# Exploring a minibinder interface by mutation

The target is a NadR/Ttd14 AAA domain-containing protein from Chloroflexota.

Target sequence: MRPRKPVKQAQQEKCPLIAVVGPCAAGKSLLVQALRARGYNAREVAQEHSYVPTMWQRVTHPDLLIYLDVSWQVACRRRPTDAGANWWAELSRRLRHARRHAHLYIHTDGLTPQEVLDRTLDFLKETIP

Starting binder sequence: SIERNARLIARNFRKLMRVFREAGAKVDPAEVMRGLINAGPNLGKLVAKYRSLAKSEKDKEEVEVLMHKIMSNIQEIRYELQ

Predicted starting complex, target first:
């Protein structure tokens, strides 16, 4: 055995940290659970609840950022709420920086959780050897 | 690991309480921790509440960062207990 890069050291370098952000009801928890079940180091970051635009970078220092988007109309249908359009505009403002810097963006309005997962897995296979 | 995440929670919680103490805020640490553990969909309201106890923008950001780091570690523990 001649490992120049032993598996233990390479695991830290080969297991990139994936942050998943997006509005409420975009499916972040479902995606994170599915990715973690497959061995990916995925974390949800509550960027939509932060006054700091770069919170997603401050909490986890991720190697990859996935943005799951959803329209207000679909979000309300998925999780009925009495929060109004002003609240949604504030969430969008908090998420703007993350949206601009995402390595993968998925608009989930017409997608099932499995379709979101499949697109994410395709992206990860192209991006992580 | 659960153990590593618990240590990070404790460290960041001590930093958070220090920020409140230096700002002259009177908080019950047990109430703050229980709020973080039970925040769920109310995290945004909780962040607004506690960031308001700090005076400078720098300290308000530090409160937010510490709260979100603690929440991230709590979520990690919850995943590991499934």
């Amino acid at each position: 055995m001649r490992p120049r890069k032993p598996v233990k050291q390479a695991q830290q370098e080969k297991c990139p940290l994936i942050a998943v952000v997006g509005p409420c009801a975009a499916g972040k928890s479902l995606l994170v659970q599915a990715l973690r079940a497959r061995g990916y180091n995925a974390r949800e970051v509550a960027q939509e609840h932060s006054y700091v635009p770069t919170m997603w970078q401050r909490v986890t220092h991720p190697d990859l950022l996935i943005y799951l988007d959803v329209s207000w109309q679909v979000a309300c249908r998925r999780r009925p709420t009495d929060a109004g359009a002003n609240w949604w505009a504030e969430l969008s403002r908090r998420l703007r920086h993350a949206r601009r810097h995402a390595h993968l963006y998925i608009h989930t309005d017409g997608l099932t959780p499995q379709e979101v997962l499949d697109r994410t897995l395709d992206f990860l296979k192209e991006t992580i050897p | 690991s659960i153990e590593r995440n618990a240590r990070l929670i404790a460290r960041n919680f001590r930093k958070l309480m220090r920020v409140f103490r230096e700002a002259g805020a009177k908080v019950d640490p047990a109430e703050v921790m229980r709020g973080l553990i039970n925040a769920g969909p109310n995290l945004g309201k909780l962040v607004a509440k506690y960031r308001s106890l700090a005076k400078s923008e720098k300290d308000k950001e530090e409160v937010e960062v510490l709260m979100h780091k603690i929440m991230s570690n709590i979520q990690e523990i919850r995943y590991e207990l499934q």

Every structure and binding outcome described here is a computed prediction rather than a measurement.

## Along the binder's fourth helix

How does p.Ser72Tyr, in helix 4 of the binder, alter the interaction with the target?

Prediction: It leaves the interaction about the same. Ser72 only grazes the target's Val59 and Thr60, whereas tyrosine rests against Val59 and target Arg43 and hydrogen-bonds to the latter. The added contacts bring no clear benefit, so the starting design remains the running best.

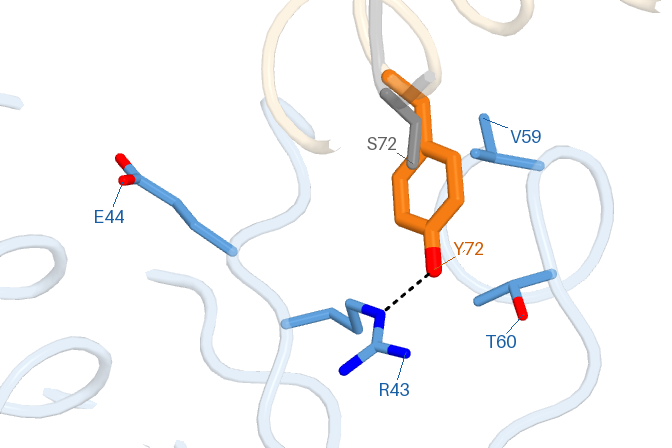
The p.Ser72Tyr mutation, with the old side chain gray, the new one orange, and target Arg43, Glu44, Val59 and Thr60 blue. Only one of the repeated predictions is pictured each time, with dashes for its possible hydrogen bonds; the discussion ignores those that don't recur across predictions.

Is a colleague right to think that p.Glu64Ser + p.Tyr79Gln binds more poorly than the running best?

Prediction: Yes, far more poorly. Binder Glu64 hydrogen-bonds to target Ser50 and the backbone of target Tyr51 and Val52, and the short serine loses those bonds. Farther along helix 4, Tyr79 lies against target Arg36, which glutamine hardly reaches. Either loss could matter, and neither mutation is kept.

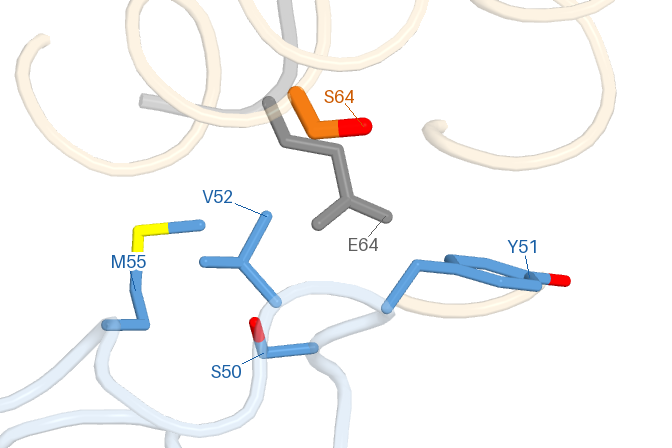
The p.Glu64Ser mutation beside target Ser50, Tyr51, Val52 and Met55.

What is p.Tyr79Arg likely to do to binding?

Prediction: Likely diminish it. Like the tyrosine, the new arginine leans on target Arg36, but it brings two positive charges close together. Repulsion is a plausible cause of the setback, and the binder retains Tyr79.

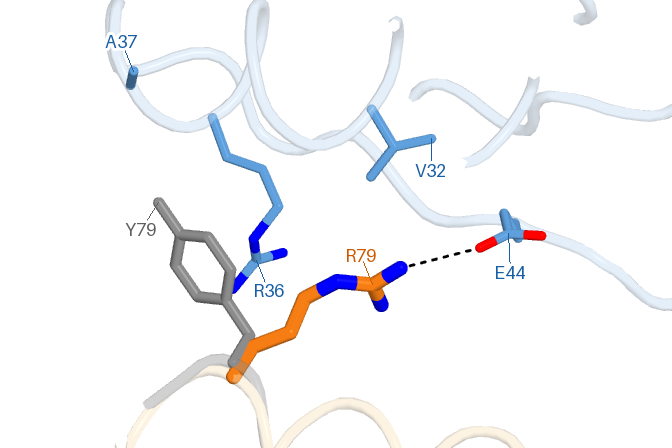
The p.Tyr79Arg mutation with target Val32, Arg36, Ala37 and Glu44.

Does p.Val65Asp help, hurt or make no difference?

Prediction: It hurts badly. Val65, on binder helix 4, nestles against target Met55 and Arg58. Aspartate might seem a good partner for that arginine, but the variant has no reliably modelled position on the target. Placing a charge in a nonpolar contact may be too costly. Val65 stays.

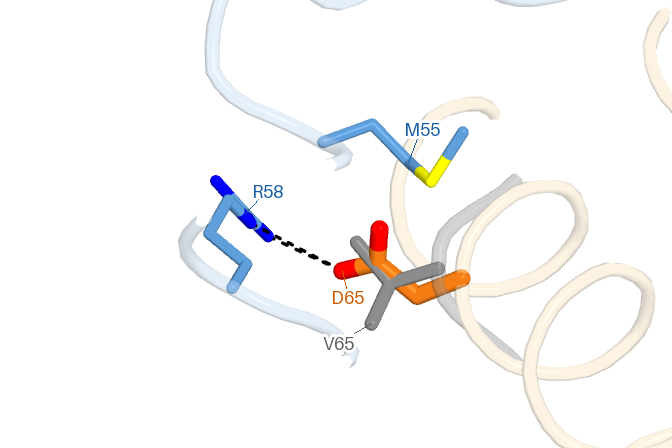
The p.Val65Asp mutation near target Met55 and Arg58.

## The target's surface from Tyr51 to Thr60

Suppose you are considering ordering p.Arg51Met. Does it bind better or worse than the running best?

Prediction: Worse; expected binding drops. The binder's Arg51, in helix 3, lies against the target's Tyr51, a loop residue. Methionine also touches that tyrosine, but binder Val47 loses its contact with it. Arginine's flat, charged tip may suit an aromatic ring better, and it is retained.

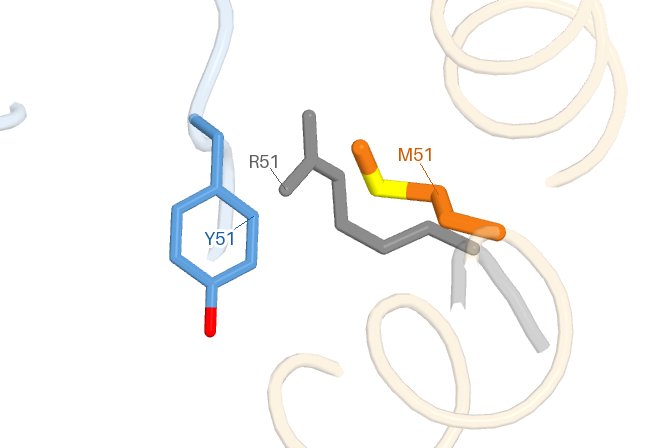
The p.Arg51Met mutation next to target Tyr51.

How does p.Ser72Val change the interaction between binder and target?

Prediction: The interaction is enhanced. Valine settles against target Val59, which serine only skims, so a compact nonpolar side chain appears to suit this spot. Elsewhere, binder Tyr79 gains contact with target Gln33 and binder Gln82 hydrogen-bonds to it, while binder Val65 parts from target Arg58. This variant becomes the running best.

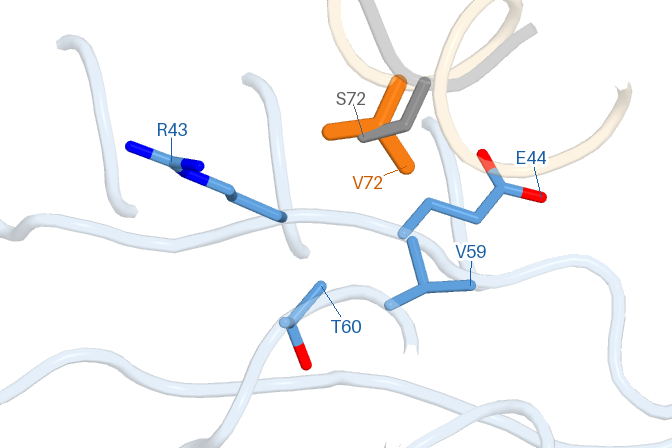
The p.Ser72Val mutation with target Arg43, Glu44, Val59 and Thr60.

A colleague expects p.Glu61Met to bind more weakly than the running best. Is that so?

Prediction: No, binding is comparable. Glu61, in binder helix 4, touches target Val52 and forms a salt bridge with target Arg58. Methionine gives up the charge pairing but lies against both residues, which may compensate. The running best keeps Glu61.

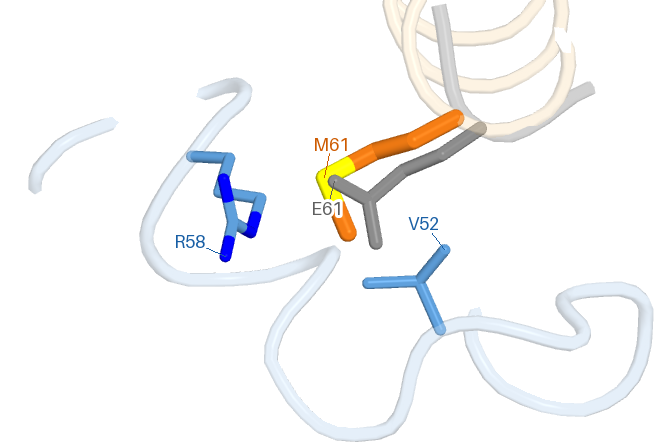
The p.Glu61Met mutation beside target Val52 and Arg58.

## The target's Arg36 and Arg43

What effect is p.Glu76His likely to have on binding?

Prediction: It is likely to weaken it. From binder helix 4, Glu76 forms salt bridges with both Arg36 and Arg43 of the target. Histidine touches and hydrogen-bonds to Arg36 alone. Binder Tyr79 also trades contact with target Val32 for a hydrogen bond to the backbone of target Ala37, and binder Gln82 loses its bond to target Gln33. Leaving Arg43 without its partner may contribute, and the mutation is dropped.

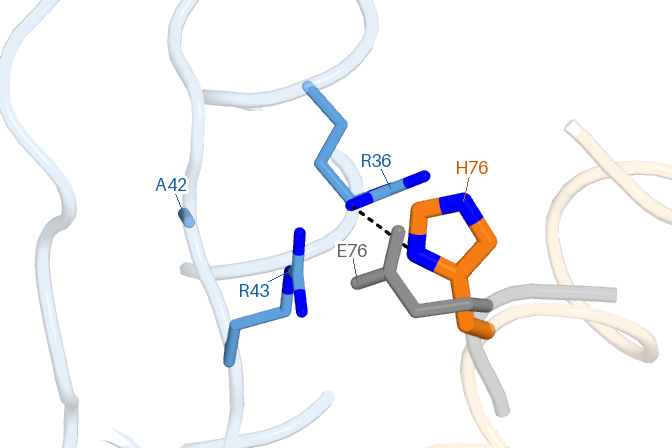
The p.Glu76His mutation with target Arg36, Ala42 and Arg43.

## Around the target's Tyr51 and Val52

How would you rate p.Val47Thr + p.Ala48Lys: helpful, harmful or neutral?

Prediction: Helpful. On binder helix 3, Lys48 reaches along target Tyr51, which alanine scarcely meets. Thr47 gives up valine's closer contact with that ring and only brushes it and target His49. Binder Val65 regains target Arg58, while binder Gln82 loses its hydrogen bond to target Gln33. Neither mutation can be credited alone, and both enter the running best.

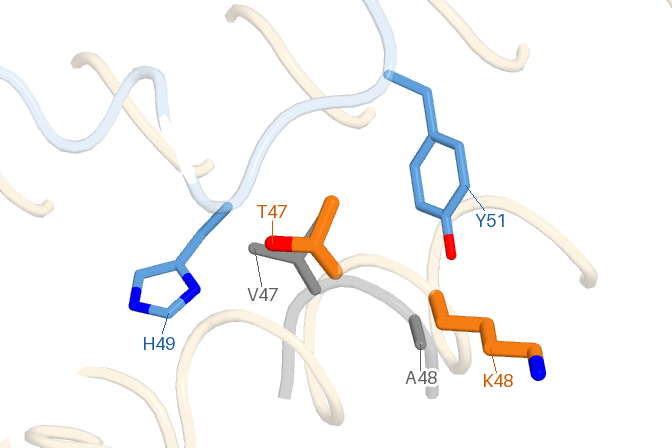
The p.Val47Thr + p.Ala48Lys mutations beside target His49 and Tyr51.

If you order p.Arg51Ile, should you expect better or worse binding than with the running best?

Prediction: Much worse. Unlike arginine, isoleucine holds no consistent contact with target Tyr51 or any other target residue, perhaps because its branched side chain is too short. Binder Glu64 shifts its packing from target Val52 to Ser50 and Met55, and binder His68 no longer rests on target His49. Arg51 stays.

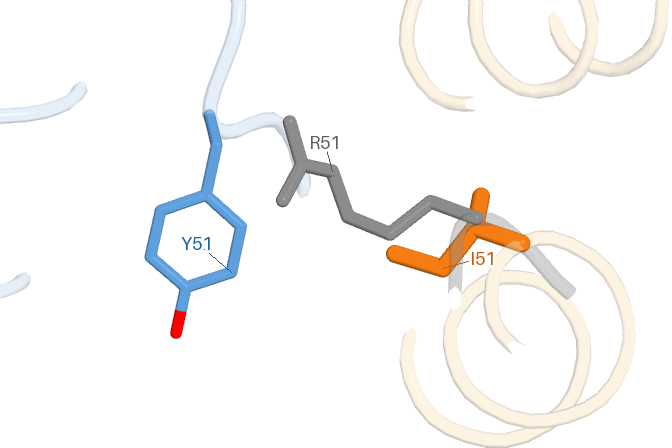
The p.Arg51Ile mutation with target Tyr51.

How does p.Arg51Met alter the interaction now that the binder carries Thr47, Lys48 and Val72?

Prediction: The interaction is greatly diminished. Methionine again preserves contact with target Tyr51. However, binder Glu64 shifts as it does in the isoleucine variant, and binder Val65 loses target Arg58. Simply touching the ring seems insufficient, possibly because arginine adds a cation–π attraction. The mutation is set aside.

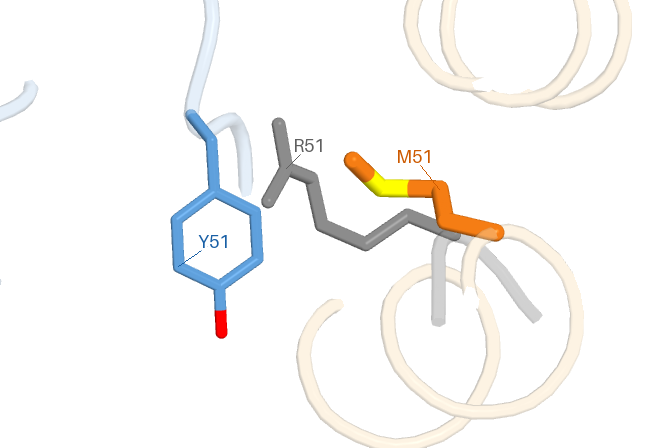
The p.Arg51Met mutation alongside target Tyr51.

Does p.Glu61Gln weaken binding, as a colleague suspects?

Prediction: No, binding is much the same. Glutamine still touches target Val52 and replaces the salt bridge to target Arg58 with a hydrogen bond. Together with the methionine variant at this position, that suggests the negative charge is dispensable. With no clear gain, Glu61 remains.

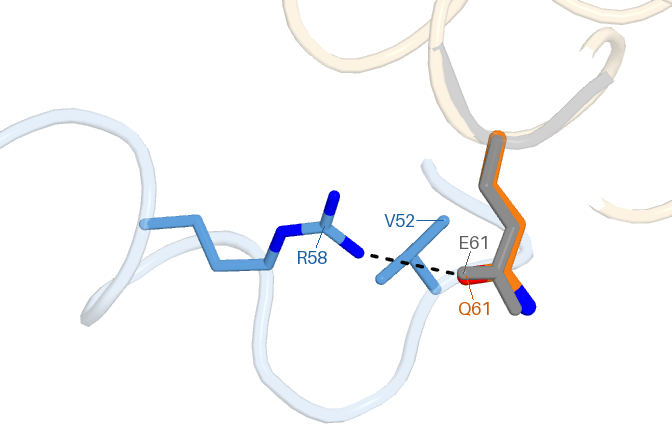
The p.Glu61Gln mutation near target Val52 and Arg58.

## The target's loop at His49 and Ser50

What is p.Glu64Trp likely to do to binding?

Prediction: Likely diminish it sharply. In the running best, Glu64 hydrogen-bonds to target Ser50 and the backbone of target Tyr51, while lying against Tyr51 and Val52. With tryptophan, no dependable arrangement of the complex emerges. A bulky ring probably cannot replace a carboxylate against this loop, and the variant is discarded.

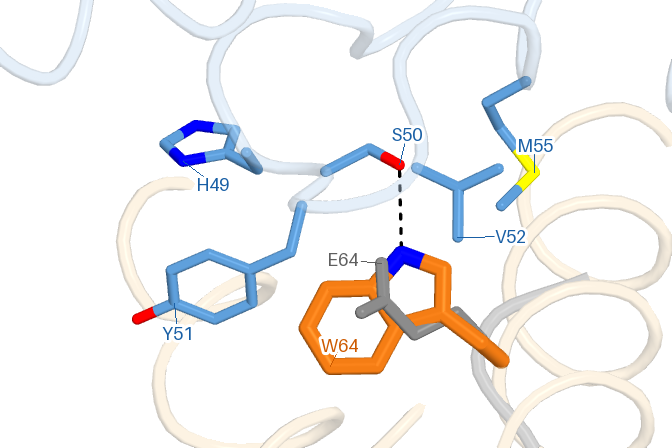
The p.Glu64Trp mutation with target His49, Ser50, Tyr51, Val52 and Met55.

Does p.Glu64Phe help or hurt, or is it neutral?

Prediction: It hurts severely. Phenylalanine is smaller than tryptophan, but its side chain has no polar atoms to take over glutamate's hydrogen bonds. The binder's placement is again too uncertain for new contacts to be described. The running best is unchanged.

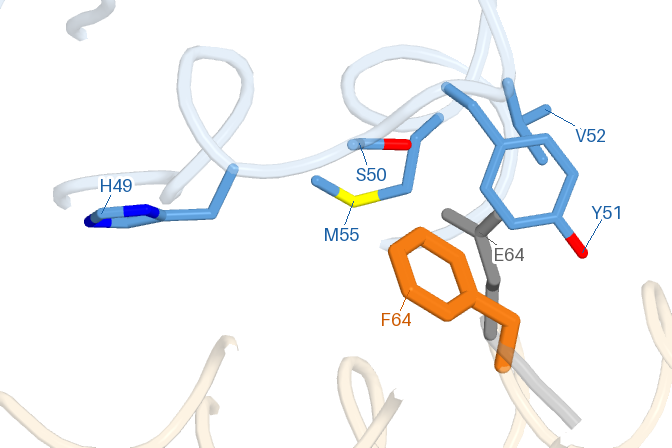
The p.Glu64Phe mutation with target His49, Ser50, Tyr51, Val52 and Met55.

You are weighing an order for p.Glu64Asp. Does it bind better or worse than the running best?

Prediction: Better; expected binding improves. Aspartate keeps the charge and the hydrogen bonds to target Ser50 and the Tyr51 backbone, and it sits against Ser50 and Val52. Being one carbon shorter, it may let the loop settle closer to helix 3: the backbone of binder Gly44 now hydrogen-bonds to target His49, and binder Thr47 to the His49 backbone. Binder Val65 exchanges target Met55 for Val52, and binder His68 loses target Ala46. Asp64 is carried forward.

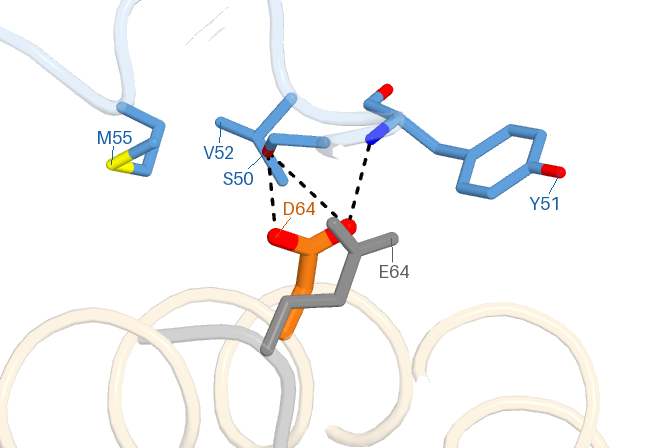
The p.Glu64Asp mutation beside target Ser50, Tyr51, Val52 and Met55.

How does p.Leu43Asn, in binder helix 3, affect the interaction?

Prediction: It leaves the interaction essentially unaltered. Asparagine rests on target His49, as leucine does. The hydrogen bonds from binder Gly44 and Thr47 to His49 disappear, as does the contact of binder Lys48 with target Tyr51. The contacts do not explain why these losses are tolerated. Leu43 stays.

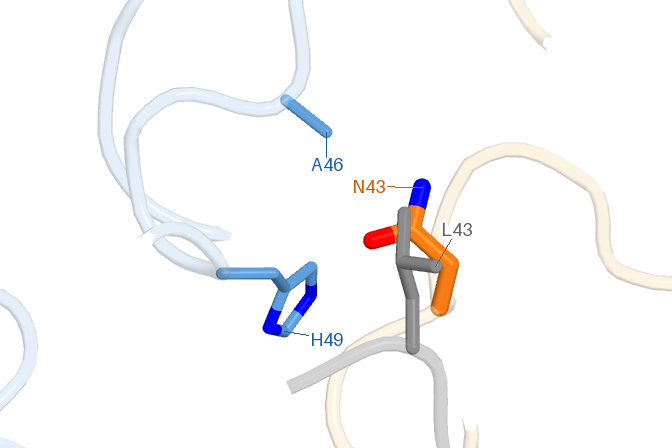
The p.Leu43Asn mutation near target Ala46 and His49.

## Across the target, from Arg36 to Met55

Would you agree with a colleague that p.Glu76Asn binds less well than the running best?

Prediction: No, the two are comparable. Asparagine loses both salt bridges and makes a hydrogen bond to target Arg36, much as histidine does, so lost charge alone cannot explain the histidine result. Here, binder Gln75 gains contact with target Arg43 and Glu44 and hydrogen-bonds to the Glu44 backbone. That may compensate, although the running best has also changed between the two variants. Glu76 is retained.

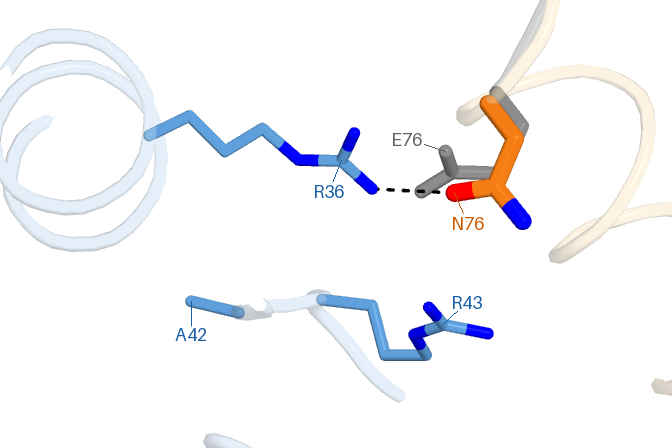
The p.Glu76Asn mutation with target Arg36, Ala42 and Arg43.

What is the likely effect of p.Lys48Asn + p.His68Leu on binding?

Prediction: Likely a large loss. Asn48 only skims target Tyr51 and Arg94, where lysine lies against the tyrosine. Binder His68 hydrogen-bonds to the backbone of target His49 and touches His49, Ser50 and Met55, but leucine keeps only Met55. Binder Gly44 loses its bond to His49, binder Thr47 loses contact with Tyr51, and binder Val65 moves from target Val52 to Met55. The hold on the loop appears to loosen, though neither mutation can be singled out. Both are dropped.

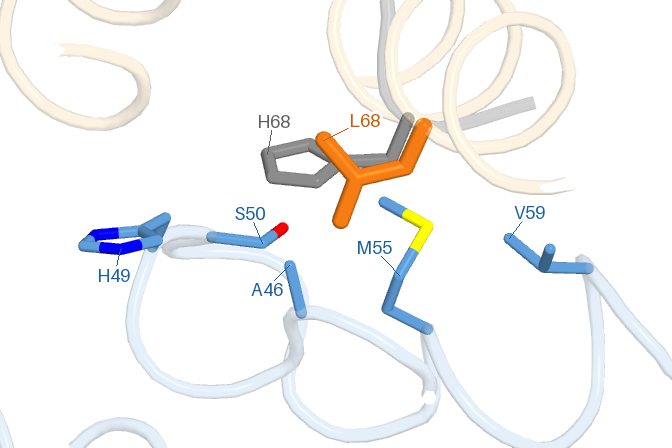
The p.His68Leu mutation with target Ala46, His49, Ser50, Met55 and Val59.

## The whole interface

The best design overall carries p.Val47Thr + p.Ala48Lys + p.Glu64Asp + p.Ser72Val. It is predicted to bind far better than the starting design, and its interface is modelled with confidence.

Final binder sequence: SIERNARLIARNFRKLMRVFREAGAKVDPAEVMRGLINAGPNLGKLTKKYRSLAKSEKDKEEVDVLMHKIMVNIQEIRYELQ

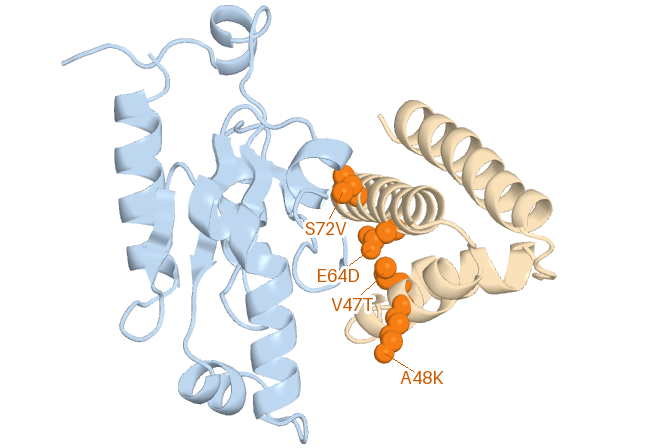
The final complex, with the target pale blue, the binder pale orange, and side chains that differ from the start as orange spheres.

The predictions favor a binder that holds the target's His49 to Val52 loop from two helices. On helix 4, they favor a carboxylate at position 64, with aspartate ahead of glutamate and large aromatic rings far behind. On helix 3, they favor arginine at position 51 over methionine or isoleucine, and Thr47 with Lys48 as a pair. Binder His68 also hydrogen-bonds to the loop and seems worth keeping, though it is never changed alone.

Beside the loop, the predictions favor compact nonpolar side chains: valine at binder position 65, where aspartate is to be avoided, and valine at position 72, facing target Val59 and Thr60. Near the target's Arg36 and Arg43, they favor glutamate or asparagine over histidine at binder position 76, and tyrosine over a positively charged arginine at position 79. Binder positions 43 and 61 appear more forgiving, accepting both the polar and the nonpolar side chains tried there.